# Designing a minibinder for a DUF952 domain-containing protein

The target is a DUF952 domain-containing protein from Leptolyngbyaceae.

Target sequence: MDVILHITSRSHWQHAQQASAYCADSLDSEGFIHCSTPNQVVWVANTFYQGQSGLVLLCIAPSQVQPELRYDEIETGERFPHIYGPLNLDAVIQVLEFEPDTAGRFVLPGAIAFSRVQTFKLISSRS

Starting binder: QSAADERFLRRALAMGYGLGPLSVERSEKVLARFERMAAGNPELQRKVAERKRKVAERKRREAQ

Co-folded model of the target and the binder:
Amino acid sequence: MDVILHITSRSHWQHAQQASAYCADSLDSEGFIHCSTPNQVVWVANTFYQGQSGLVLLCIAPSQVQPELRYDEIETGERFPHIYGPLNLDAVIQVLEFEPDTAGRFVLPGAIAFSRVQTFKLISSRS
Amino acid sequence: QSAADERFLRRALAMGYGLGPLSVERSEKVLARFERMAAGNPELQRKVAERKRKVAERKRREAQ
């Protein structure tokens, strides 16, 4: 299953749970919530969030997102997932602590990396 | 100014991430880094300056 990922603060996510929807600040300023694929998120984190603690990674099931989900092309030709509306909380299938190392750098959480590897190994071992 | 720095910065600026997902304080820190990376490239300097103006406008709005 391909998930899309969103970086936000633990406190912002906690407030969203009380409000029954997650509204990133970018909804007001840009009209959409910025997301990343697993292949994109570490670069985003290390570029924009270097050294920042108190973050969580929202793991989102694209098929369960109620607002319009687009994979928009940016000027470099790369496509990024954007959610055009308040995110329904039931689309968030997992929330992971997302903390930098002592050098301020992020890596892909093991839960995401191991899940993809474990799924592949299980399929291969059946044959 | 290396070609790798310019490629990195073009990707970072193209994503639009300088403004919406970040706090004002974080945005200022990120853009100061980008400004240093843009040194010697007027096109990239202009793009960074444009982002800095938007963050400054947001900062004034939030201070009221």

Every structure here is predicted, and every binding outcome is computed from those structures rather than measured.

## Gly20Glu

Binder Gly20, in a loop, makes a backbone hydrogen bond to target Glu30. Suppose we introduce Gly20Glu: what happens to binding?

Predicted binding decreases, so the parent sequence stays. The glutamate lies against target Asp25, and the two negative charges probably repel. Binder Leu22 and Val30 also lose contact with target Phe48.

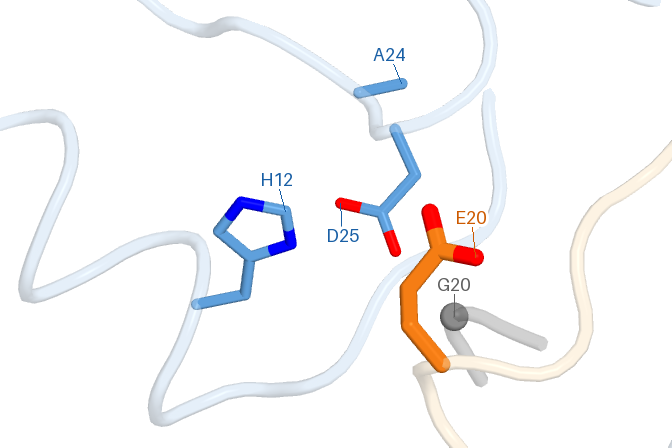
Gly20Glu near target Ala24 and Asp25, with the old binder overlaid on the new pose (old side chain gray, new one orange, target residues blue). Dashes in these pictures mark polar contacts in a single prediction; the description keeps to bonds found in a majority of the models.

## Ala12Ser/Tyr17His

Binder Ala12, in helix 1, grazes target Trp43, Thr47 and Phe48, while loop residue Tyr17 packs against target His34, Val44 and Phe48. Is Ala12Ser/Tyr17His expected to increase affinity?

No; a large decrease is expected, and both changes are dropped. Serine meets target Phe48, and histidine keeps the tyrosine's partners, so the contacts explain little. More polar groups may suit this hydrophobic patch poorly.

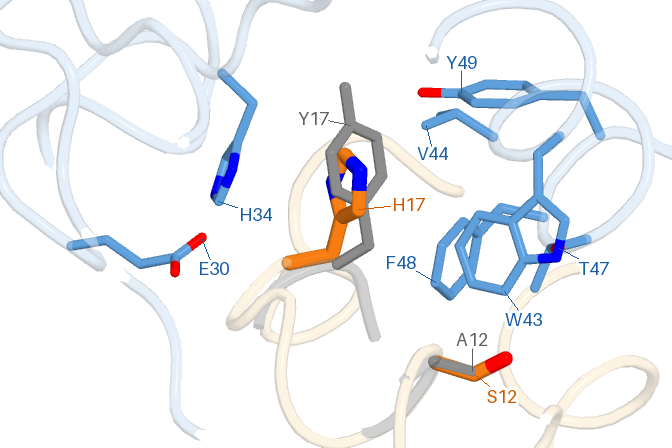
Ala12Ser/Tyr17His with target His34, Trp43, Val44 and Phe48.

## Ala14Asp/Arg33Lys

Binder Ala14, in helix 1, rests on target Ile74 and Glu75. Arg33, in helix 2, hydrogen-bonds to target Thr47's backbone. Does Ala14Asp/Arg33Lys raise, lower or preserve binding?

It lowers predicted binding sharply, and the parent sequence stands. Aspartate brings negative charge beside target Glu75, a plausible penalty. Lysine loses the hydrogen bond and only brushes target Gln50.

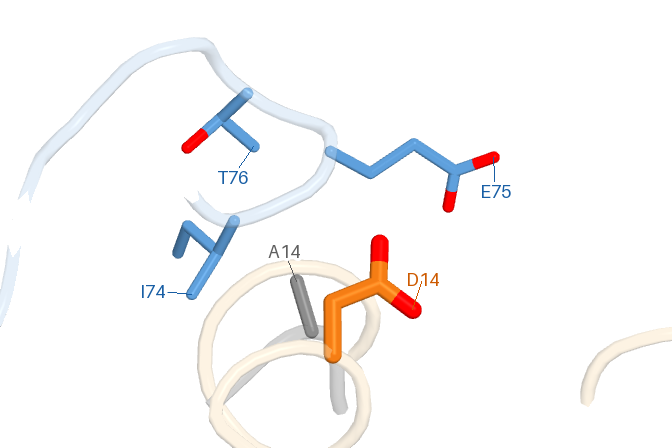
Ala14Asp beside target Ile74, Glu75 and Thr76.

## Met15Val/Arg26Leu

Binder Met15, in helix 1, contacts target Trp43, Val44, Phe48 and Phe80. Arg26, in helix 2, lies on target Tyr49 and hydrogen-bonds to Gln52 and the Gln50 backbone. What follows from Met15Val/Arg26Leu?

Predicted binding increases, and this design becomes the parent sequence. Valine keeps target Phe48 and Phe80, leucine packs against target Tyr49 and Gln52, and binder Arg11 settles onto target Thr76 and Glu78. Nonpolar packing may compensate for the lost hydrogen bonds, though neither change can be credited alone.

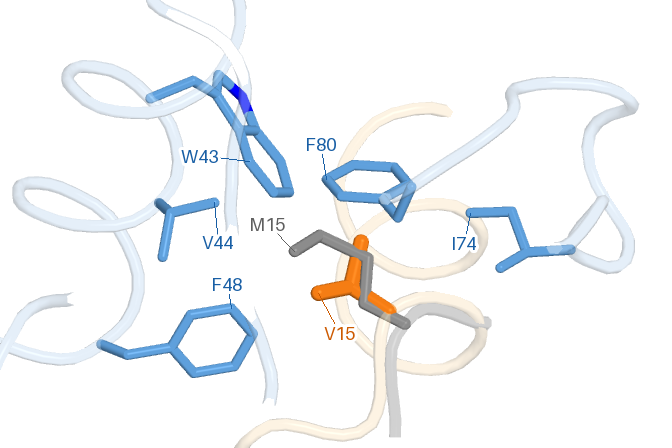
Met15Val among target Trp43, Val44, Phe48 and Phe80.

## Pro21Glu/Leu26Gln

Binder Pro21, in the loop, touches target His34, and Leu26 touches target Tyr49 and Gln52. Should we expect higher affinity from Pro21Glu/Leu26Gln?

Yes, an increase is expected, and both changes are carried forward. Glutamate hydrogen-bonds to target Ser26, glutamine to target Phe48's backbone, and binder Tyr17 to target His34's backbone. Together these polar links may secure the edges of the hydrophobic patch.

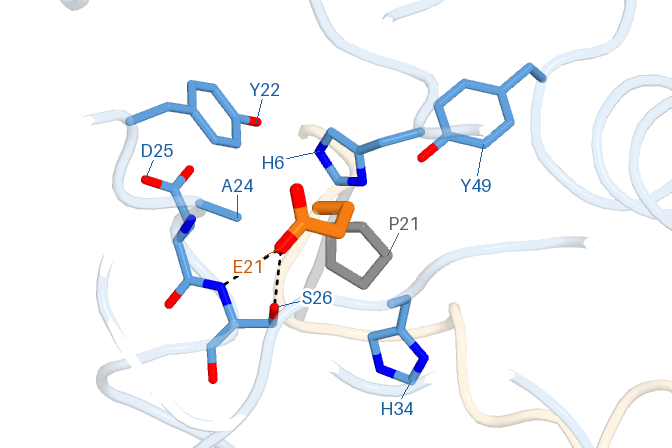
Pro21Glu near target Asp25, Ser26 and His34.

## Gly18Met

Binder Gly18, in the loop, hardly reaches target Phe48. Will Gly18Met strengthen, weaken or preserve binding?

It strengthens modelled binding and joins the parent sequence. Methionine packs against target Phe48, probably covering more of the ring with its flexible, nonpolar side chain. The gain comes even though binder Tyr17 loses its new hydrogen bond.

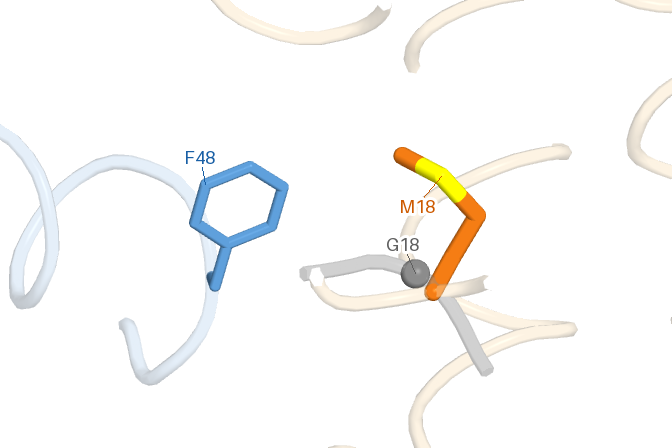
Gly18Met beside target Phe48.

## Arg11Phe/Glu21His

Binder Arg11, in helix 1, lies on target Trp43 and forms a salt bridge with Glu78. Binder Glu21 bonds to target Ser26 and touches His34. What happens with Arg11Phe/Glu21His?

Predicted binding falls steeply, so neither change stays. Phenylalanine contacts target Trp43, Ile74, Thr76, Glu78 and Phe80, and histidine bonds to target Ser26 and His34. But the salt bridge is gone and the pose shifts, taking binder Tyr17 off target Val44, Phe48 and Tyr49. Local gains seem to cost central packing.

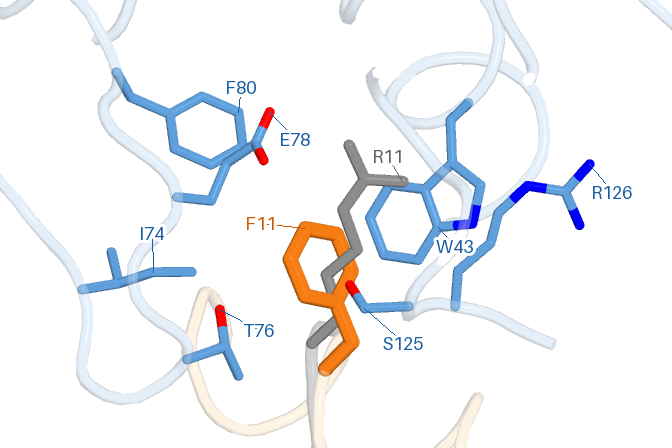
Arg11Phe among target Trp43, Ile74, Glu78 and Phe80.

## Ala12Glu/Arg33Lys

Binder Ala12 now sits against target Trp43, and Arg33 still bonds to target Thr47's backbone. Is Ala12Glu/Arg33Lys likely to improve affinity?

No; a large loss is expected, and the parent sequence remains. Glutamate meets target Trp43 and Thr47, while lysine merely skims target Asn46. Binder Phe8 leaves target Thr47, and binder Met18 leaves target Phe48. A long, charged side chain may fit poorly at position 12.

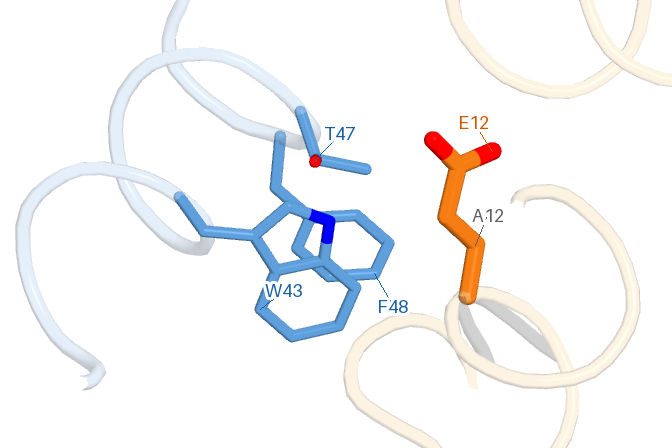
Ala12Glu with target Trp43, Thr47 and Phe48.

## Phe34Tyr

Binder Phe34, in helix 2, packs against target Thr47 and Phe48. Does Phe34Tyr raise, lower or maintain binding?

It lowers computed binding and is set aside. Tyrosine hydrogen-bonds to target Thr47's backbone but loses the ring's packing, and binder Val30 parts from target Phe48. The new bond apparently cannot repay that loss.

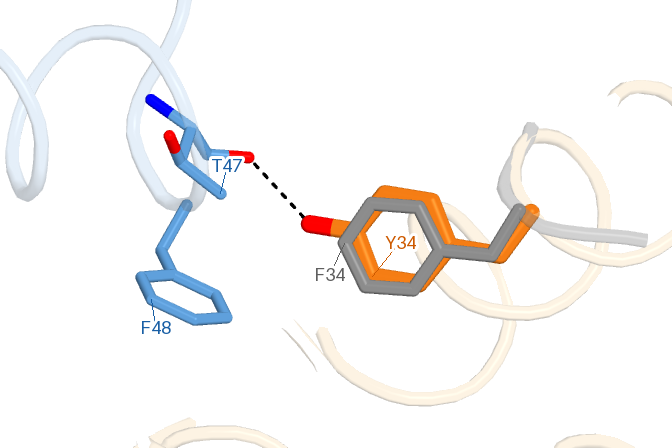
Phe34Tyr beside target Thr47 and Phe48.

## Leu22Tyr

Binder Leu22, in the loop, rests against target Phe48 and Tyr49. What does Leu22Tyr do to binding?

Predicted binding drops heavily, so leucine stays. Tyrosine keeps only target Tyr49, binder Met18 loses target Phe48, and binder Gly20 and Glu21 lose their hydrogen bonds to target Ser26. The bulky ring probably unsettles the loop.

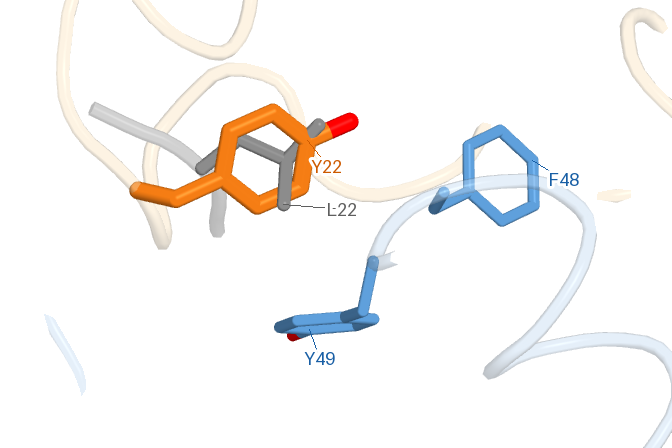
Leu22Tyr with target Phe48 and Tyr49.

## Ala12Phe

Binder Ala12 offers just a methyl group to target Trp43. Is Ala12Phe expected to increase affinity?

No; a large decrease is expected, and alanine is retained. The ring reaches target Phe48, but binder Phe34 loses that same partner, and binder Gly20 loses its bond to target Ser26. Position 12 seems to have little spare room, even for a hydrophobic group.

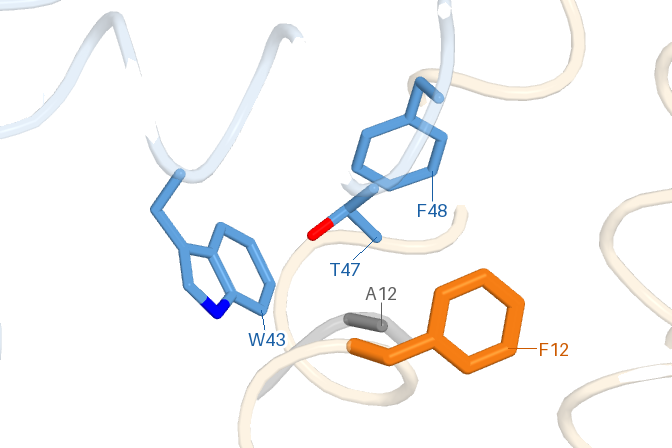
Ala12Phe among target Trp43, Thr47 and Phe48.

## Arg10Lys

Binder Arg10, in helix 1, makes only glancing contact with target Thr76. Does Arg10Lys raise, lower or preserve binding?

It roughly preserves predicted binding, and the parent sequence is unchanged. Lysine keeps the charge and the faint contact, so this peripheral swap likely matters little.

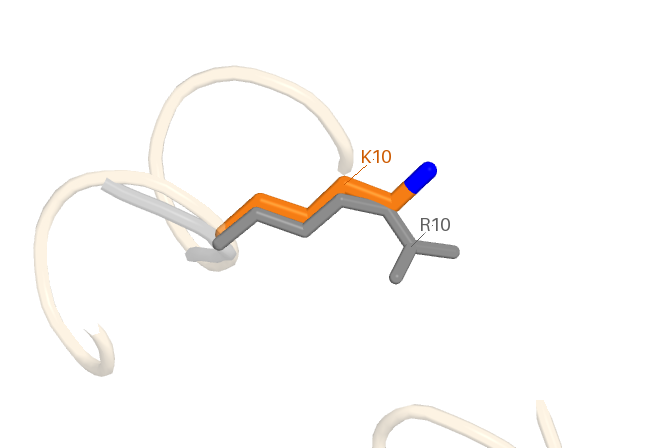
Arg10Lys, with no target residue close enough to draw.

## Phe8Tyr/Leu22Phe

Binder Phe8, in helix 1, covers target Trp43 and Thr47, while Leu22 contacts target Phe48 and Tyr49. What happens if we introduce Phe8Tyr/Leu22Phe?

Modelled binding decreases greatly, and both changes are discarded. Each position keeps its partners, and tyrosine adds a hydrogen bond to target Thr47, so the contacts do not explain the loss. A ring at position 22 is suspect, given Leu22Tyr.

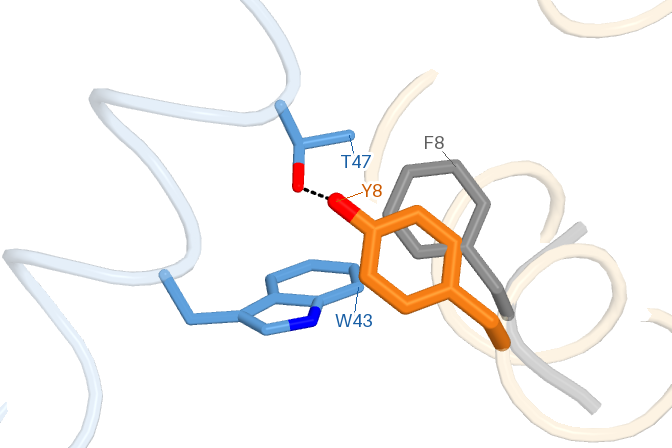
Phe8Tyr against target Trp43 and Thr47.

## Arg11Gln/Arg33Lys

Binder Arg11 touches target Trp43 and pairs with Glu78, and binder Arg33 bonds to target Thr47's backbone. Should Arg11Gln/Arg33Lys increase affinity?

No; little change is expected, and we keep the parent sequence. Glutamine holds target Trp43 and hydrogen-bonds to Thr76 and Glu78, perhaps replacing the salt bridge. Lysine again loses the backbone bond. Its tolerance here points to Ala14Asp and Ala12Glu as the likelier causes of the earlier losses.

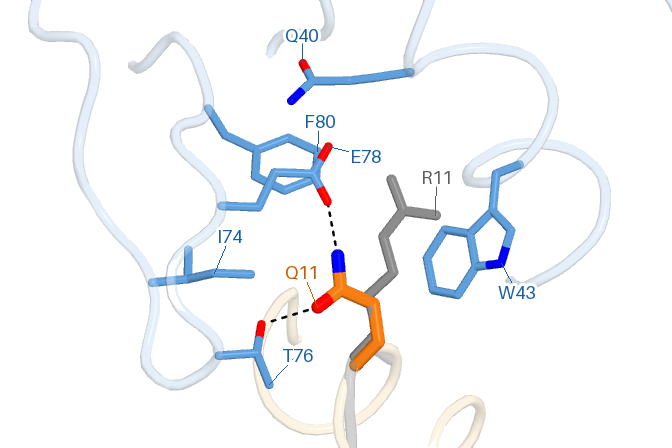
Arg11Gln near target Trp43, Thr76 and Glu78.

## Tyr17Pro

Binder Tyr17 spans target His34, Val44, Phe48 and Tyr49. Will Tyr17Pro raise, lower or preserve binding?

It lowers predicted binding substantially and is not kept. Proline trades all those partners for target Glu30, and binder Met18 and Gly20 lose their target contacts too. Proline lacks the ring's reach and probably reshapes the loop.

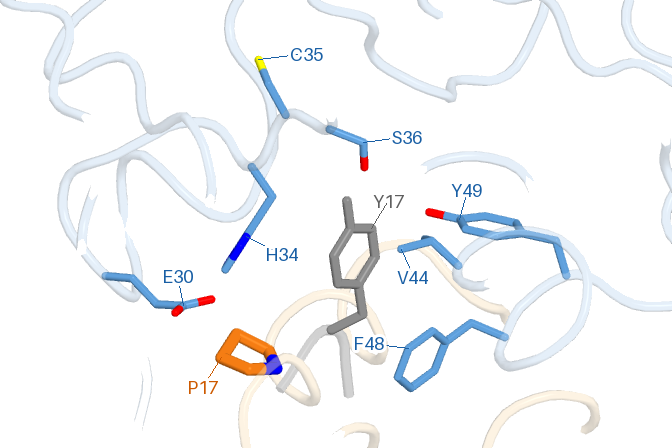
Tyr17Pro with target Glu30, His34, Val44, Phe48 and Tyr49.

## Phe8Thr/Val15Met

Binder Phe8 lies on target Trp43 and Thr47, and binder Val15 on target Phe48 and Phe80. How does binding respond to Phe8Thr/Val15Met?

Predicted binding stays about level, so the parent sequence holds. Threonine keeps only target Trp43, which methionine now also reaches. Target Phe48 gains binder Ala12 but loses binder Met18 and Phe34. The gains and losses may cancel.

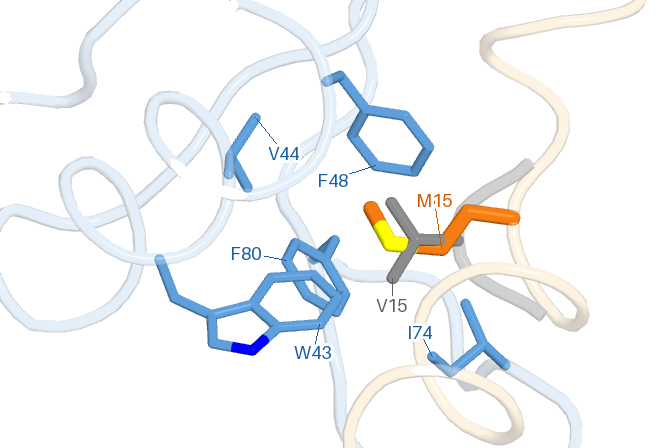
Val15Met among target Trp43, Phe48 and Phe80.

## Tyr17Thr/Glu21Asp

Binder Tyr17 contacts target His34, Val44, Phe48 and Tyr49, while binder Glu21 bonds to target Ser26 and touches His34. Is higher affinity expected from Tyr17Thr/Glu21Asp?

No; a decrease is expected, and neither change is adopted. Aspartate still bonds to target Ser26, but threonine reaches only target Glu30. Binder Met18 moves onto target His34 and Val44, and binder Leu19 onto target Phe48, perhaps partly replacing the missing ring.

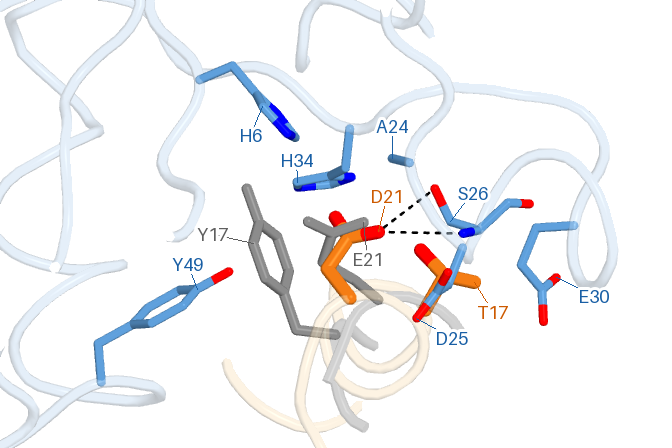
Tyr17Thr/Glu21Asp near target Ser26, Glu30 and His34.

## Arg11Lys/Gln26Asn

Binder Arg11 engages target Trp43 and Glu78, and binder Gln26 now packs against and hydrogen-bonds to target Gln52. Does Arg11Lys/Gln26Asn raise, lower or preserve binding?

It leaves computed binding much the same, and the parent sequence stays. Lysine retains the packing and salt bridge, and asparagine the hydrogen bond. Similar chemistry appears sufficient at both positions.

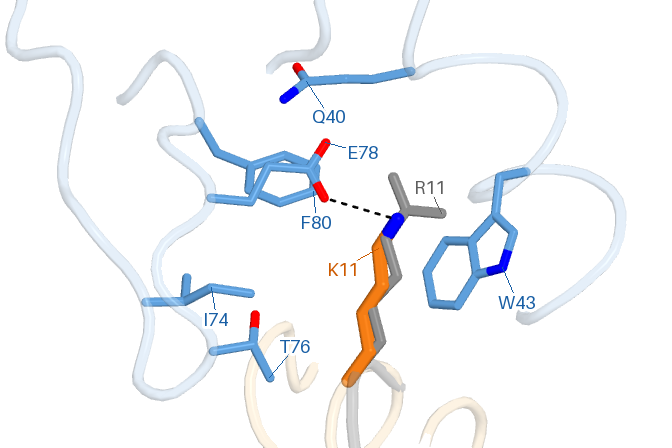
Arg11Lys with target Trp43 and Glu78.

## Gly20Glu/Glu21Tyr

Binder Gly20 shares a backbone-to-backbone hydrogen bond with target Ser26. Binder Glu21 also bonds to that serine and touches target His34. What happens with Gly20Glu/Glu21Tyr?

Predicted binding decreases sharply, and the changes are dropped. Glutamate only grazes target Asp25 and Ser26, and tyrosine keeps just target His34. Losing both hydrogen bonds probably loosens the loop.

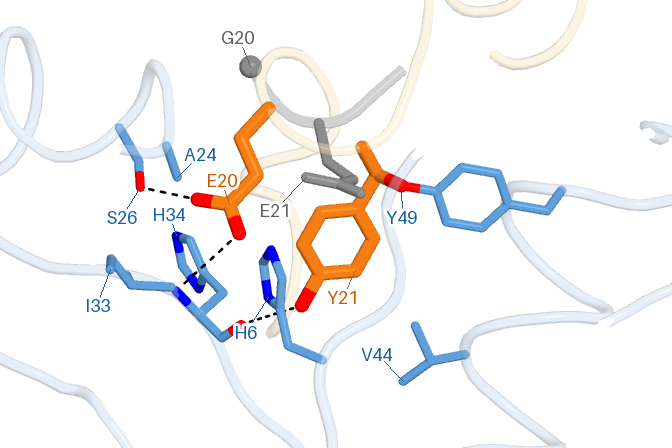
Gly20Glu/Glu21Tyr near target Ala24, Ser26 and His34, with the old binder overlaid on the new pose.

## What the target wants from a binder

The best design carries Met15Val/Gly18Met/Pro21Glu/Arg26Gln. Its interface is modelled confidently, and it is predicted to bind far better than the starting binder.

Final binder: QSAADERFLRRALAVGYMLGELSVEQSEKVLARFERMAAGNPELQRKVAERKRKVAERKRREAQ

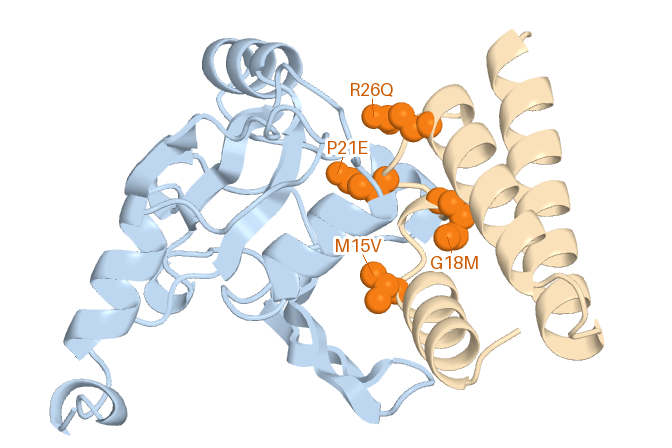
The final complex, with the target pale blue, the binder pale orange and the changed side chains as orange spheres.

The predictions favor hydrophobic coverage of target Phe48 and its neighbors. On the binder, that means tyrosine at 17, methionine at 18, leucine at 22 and phenylalanine at 34, supported by Val30. Valine at 15 reaches target Phe80 as well, and methionine there is tolerated alongside Phe8Thr. Binder Phe8 and a small alanine at 12 cover target Trp43.

Around this patch, they favor polar partners. Binder glycine at 20 and glutamate at 21 hold target Ser26, and an amide at 26 meets target Gln52. Arginine, lysine or glutamine at 11 can pair with target Glu78. Binder positions 10 and 33 appear to accept lysine.

They disfavor acids at binder positions 14 and 20, near target Glu75 and Asp25, along with bulk or polarity at 12, rings at 22 and replacement of Tyr17. An extra hydrogen bond that costs packing on target Phe48 also appears to be a poor trade.